The target is [ribosomal protein bS18]-alanine N-acetyltransferase from Clostridia: MNDINIVKASIEHIDDIFKISSLSFPVSWSKDSIEKEIKFNSNANYLVAIKNNVIIGFGGLWIILDEAHITNIAVHPEYRGIGIGSMLLYALIALCKNKSVEHMTLEVRKSNIAAQNLYKKFNFIEEGMRKKYYSDNGEDALIMWNHNI

The starting design is a 65-residue minibinder: MKIKVEFEFFKKDGIWHLKVRVTNEKGDVLEFEFLFPDANPEDNETKGKQYMVILAVVRMFLRLR

The site centres on a target strand carrying the hydrophobic W62 and I64, followed by L65 and the acidic D66 and E67. The binder covers this patch with its helix and third strand, while a loop reaches the target helix around S33 and K36. All structures and effects on binding here are computed, not measured. Each round modifies the best design so far, called the reference.

Does A56K/M60R leave binding better or worse? In the binder's helix, A56 rests on target I64, and M60 on L65 and D66. Far worse, the prediction says, with no reliable placement of the binder. Lysine may be too large and charged to lie against I64, though either substitution could be responsible.

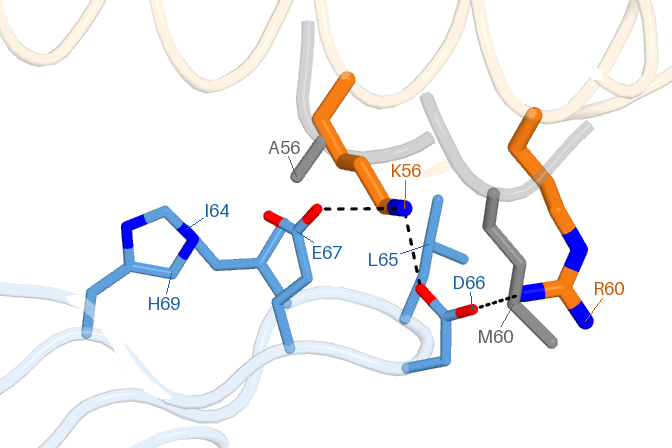
A56K/M60R near target I64, L65 and D66, with old side chains gray, new ones orange and target residues blue. Dashes in these pictures mark polar contacts in a single prediction; the description keeps to bonds found in a majority of the models.

What comes of V53T, at a helix position that also touches target I64? A predicted reduction in binding. Threonine only grazes I64, the binder shifts, and its F32 and F34 lose contacts. A hydroxyl probably suits this greasy spot less well than the methyl it replaces.

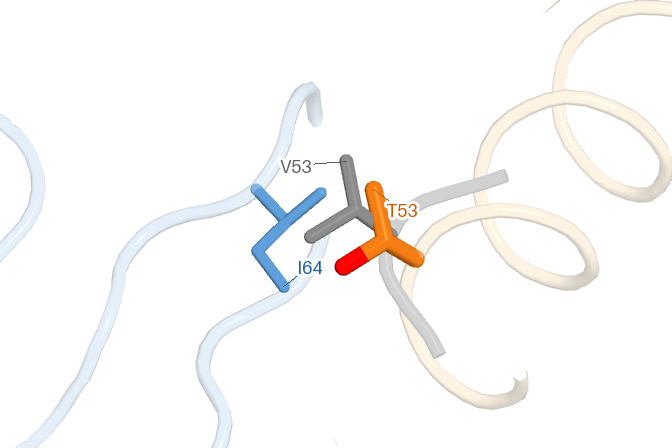
V53T beside target I64.

Does F34W/R63H favour binding? The binder's strand residue F34 lies against target N43, W62 and I64, while its helix residue R63 forms salt bridges with D66 and E67. The pair is predicted to disfavour it. Tryptophan adds target I63 to the old contacts, but histidine finds no lasting partner. Added bulk or lost charge could be the cost.

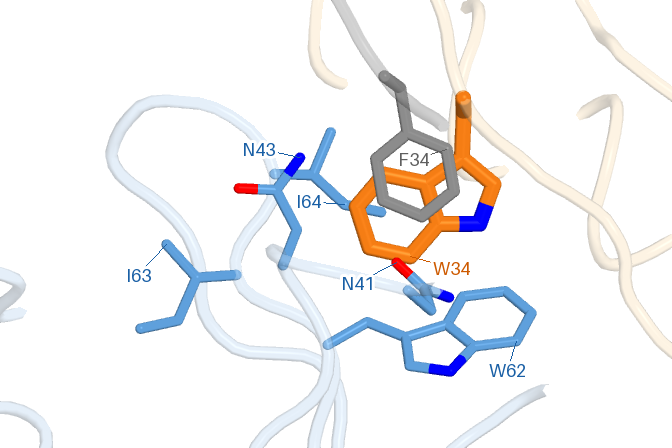
F34W among target N43, W62, I63 and I64.

Does P37Q, replacing a loop proline that touches target F40 and N41, make a weaker binder? Yes, weaker as modelled. Glutamine meets target K36 and E37 instead, and the loop may miss proline's rigidity.

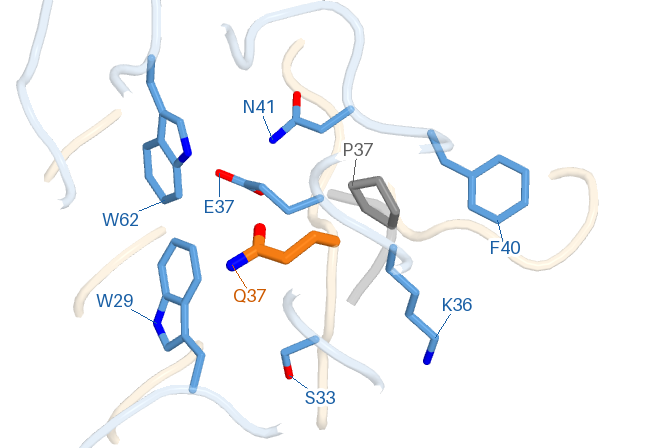
P37Q with target K36, E37, F40 and N41.

Does R59F/R63V bind more or less tightly? Both helix arginines pair with target E67; R59 also leans on W145, and R63 pairs with D66. Much less tightly, by prediction, and no dependable bound arrangement emerges. Removing both positive charges plausibly leaves the acidic patch uncompensated.

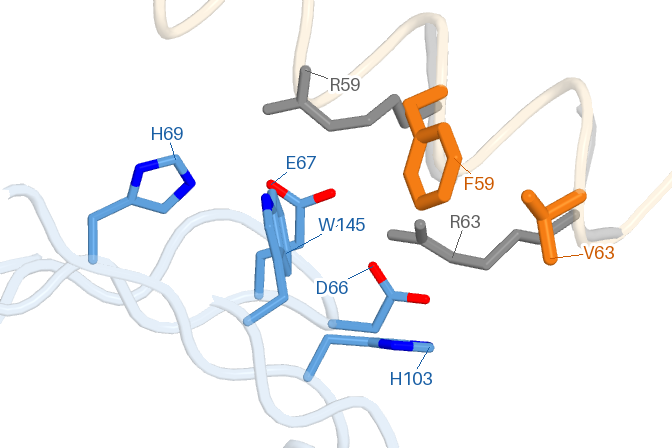
R59F/R63V laid onto the reference pose, near target D66, E67 and W145.

Is binding better or worse with F34Y, which adds a hydroxyl to the ring facing target N43, W62 and I64? Predicted binding is worse. Tyrosine keeps those neighbours and hydrogen-bonds to W62, so the contacts don't explain the loss.

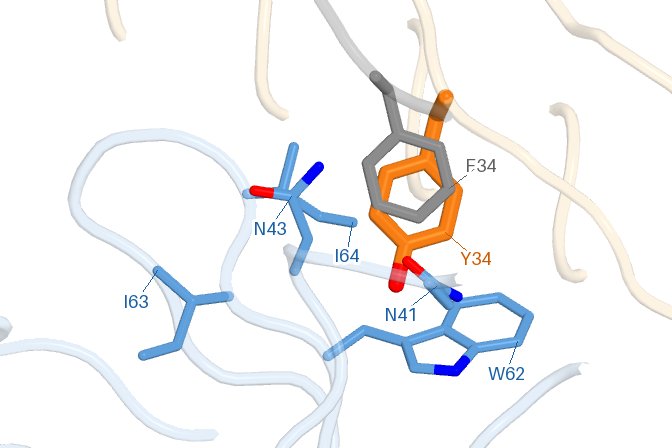
F34Y against target N43, W62 and I64.

What is the effect of M60E, where the methionine sits against target L65 and D66? A computed improvement, making this the new reference. Glutamate retains L65 but lies near the like-charged D66, which is hardly an obvious benefit. The gain may arise elsewhere: binder E45 forms a backbone hydrogen bond with target Y133 and binder P37 meets K36, although binder F34 leaves I64.

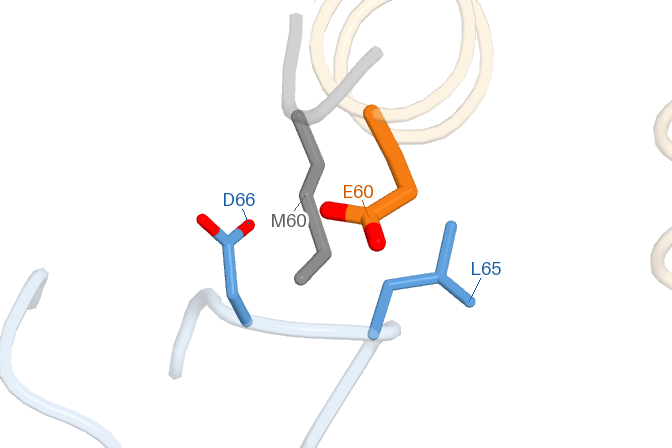
M60E beside target L65 and D66.

Does P37N help or hinder? The proline now nestles against target K36 and E37, its backbone hydrogen-bonded to S33. It is expected to hinder binding. Asparagine bonds to target E37, but the S33 bond goes, as does one from binder D38 to target W29. Again, a looser loop may be to blame.

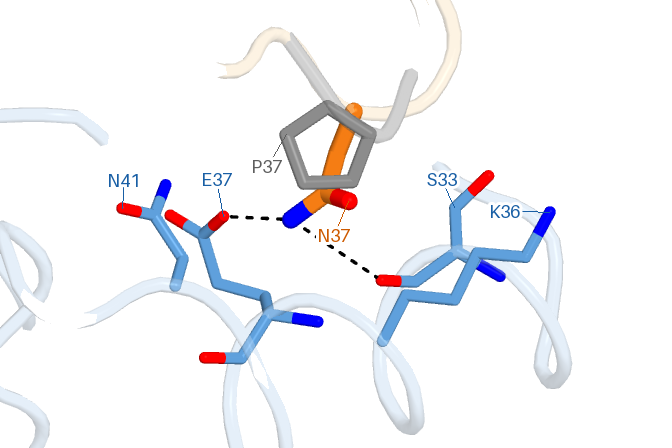
P37N with target S33, K36 and E37.

Does E45F weaken binding? This helix glutamate touches target Y133 and Y134 and hydrogen-bonds to the backbones of Y133 and S135. Yes, the predicted loss is large. Phenylalanine still touches Y133 but makes neither bond, suggesting that this target loop needs a polar partner.

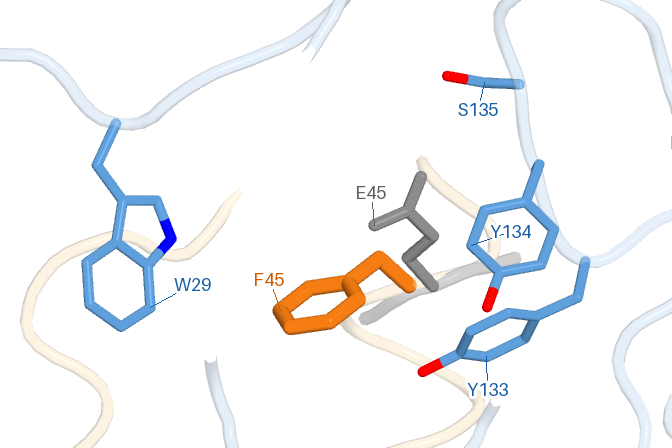
E45F at target Y133, Y134 and S135.

Does I15F/F34Q hold the target more or less tightly than the reference? I15, on the binder's second strand, touches target K36, while F34 touches N43 and W62. Far more tightly in the prediction, and both substitutions join M60E in the reference. F15 stays against K36. Q34 keeps W62 and hydrogen-bonds to target N41 and N43, while the backbone of binder E33 gains a bond to N43. An amide seems to suit these asparagines better than an aromatic ring, but neither substitution is tested alone.

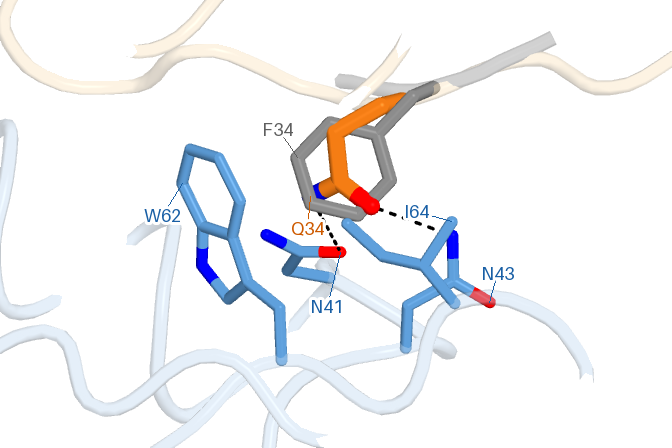
F34Q among target N41, N43 and W62.

Is D38N, at a loop aspartate touching target W29 and S33, better or worse? Neither; modelled binding is about equal, and the reference stands. Asparagine keeps only W29, so the charge and the S33 contact appear dispensable.

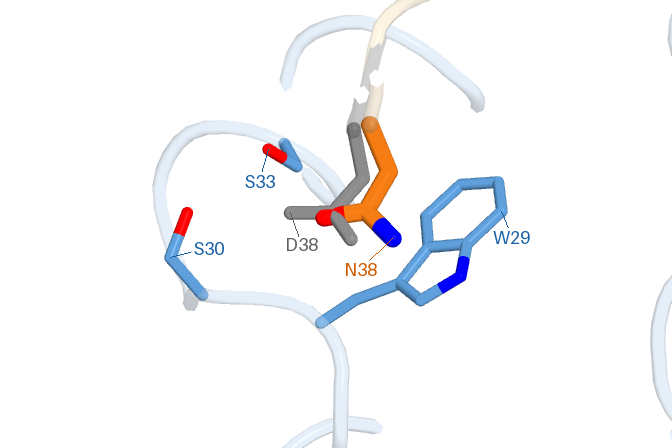
D38N near target W29, S30 and S33.

What happens with M52S, which shortens a helix side chain lying against target T105, R130, I143 and W145? No meaningful shift is predicted, so methionine stays. Serine hydrogen-bonds to target E107 and R130, and the backbone of binder G48 also bonds to R130, perhaps offsetting the lost packing.

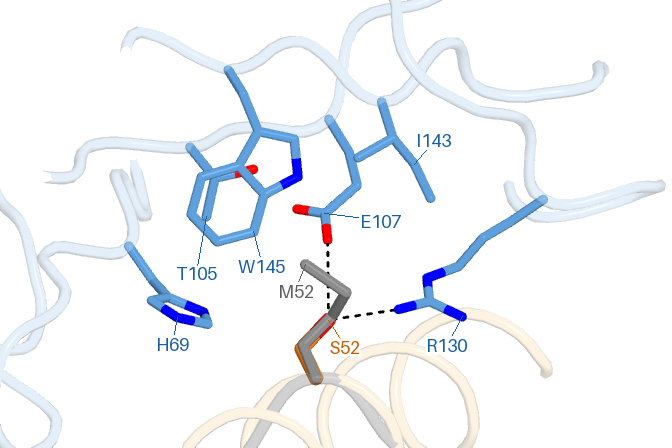
M52S among target T105, E107, R130, I143 and W145.

Does R63K, replacing the arginine paired with target D66, favour or disfavour binding? It is computed to do neither, and arginine is kept. Lysine makes no persistent contact, which suggests that this salt bridge contributes little in the current reference.

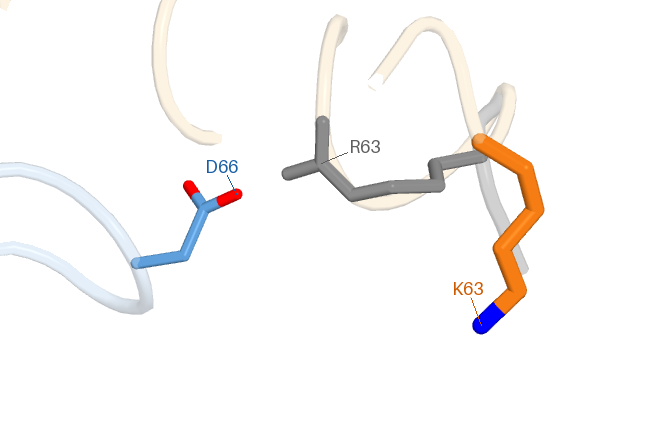
R63K beside target D66.

Is the binder weaker with K49L? This helix lysine lies along target W62 and forms a salt bridge with E107. Yes, it is predicted to be weaker. Leucine touches target H69 instead, and binder N44 loses contact with K132. Lysine probably fits because it offers both a hydrocarbon stem and a charged tip.

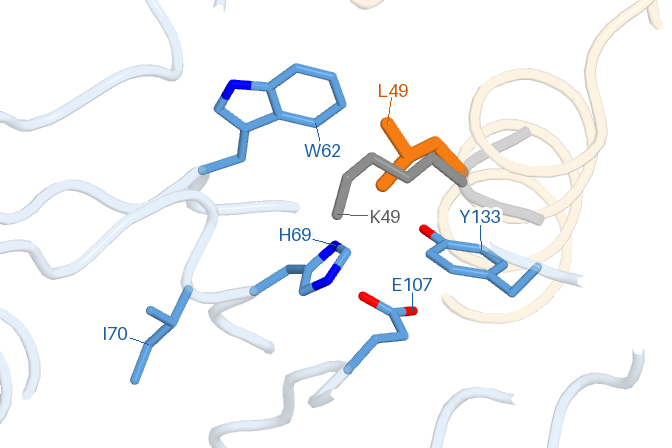
K49L with target W62, H69 and E107.

Does Y51E, where a helix tyrosine rests on target R130, tighten or loosen binding? Expected affinity is about the same, and tyrosine remains. Glutamate keeps the contact and adds a salt bridge, whose benefit may be cancelled by the cost of shedding water.

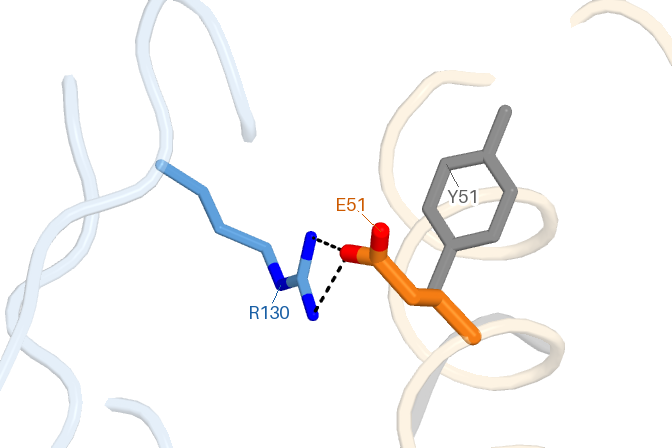
Y51E beside target R130.

Does P37K/E60L leave binding better or worse? The binder's proline fits against target W29, S33, K36 and E37, and its glutamate touches L65 near D66. Far worse, as modelled. Lysine keeps only W29, and binder L35, D38 and N44 lose contacts, while leucine still meets L65. The other proline replacements make P37K a likely contributor, but E60L may cost something too.

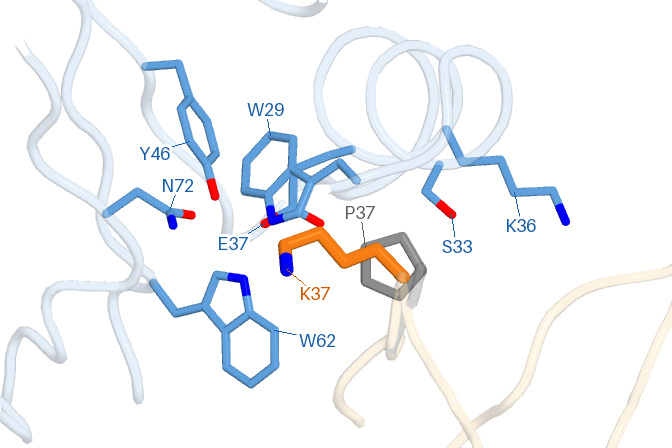
P37K among target W29, S33, K36 and E37.

The best design overall carries I15F/F34Q/M60E and is predicted to bind far better than the start: MKIKVEFEFFKKDGFWHLKVRVTNEKGDVLEFEQLFPDANPEDNETKGKQYMVILAVVREFLRLR

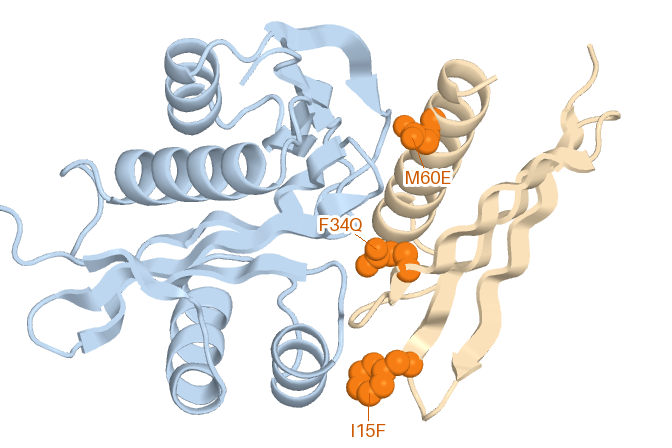
The final complex, with the target pale blue, the binder pale orange and the substituted side chains as orange spheres.

Against this target, the predictions favour a hydrophobic centre with well-matched polar edges. Binder F32, V53, A56 and V57 cover target I64 and L65, and even threonine at 53 is a setback. Around that centre, they favour proline at binder position 37, glutamate at 45 for the target's Y133 loop, lysine at 49 for target W62 and E107, and glutamate over methionine at 60. Glutamine at 34, facing the target's asparagines, is favoured together with phenylalanine at 15.

Binder positions 38, 51, 52 and 63 each tolerate the single substitution tried. The changes to avoid are larger aromatics at 34, loss of the loop proline, hydrophobic replacements at 45 or 49, positive charges at both 56 and 60, and removing the arginines at 59 and 63 together.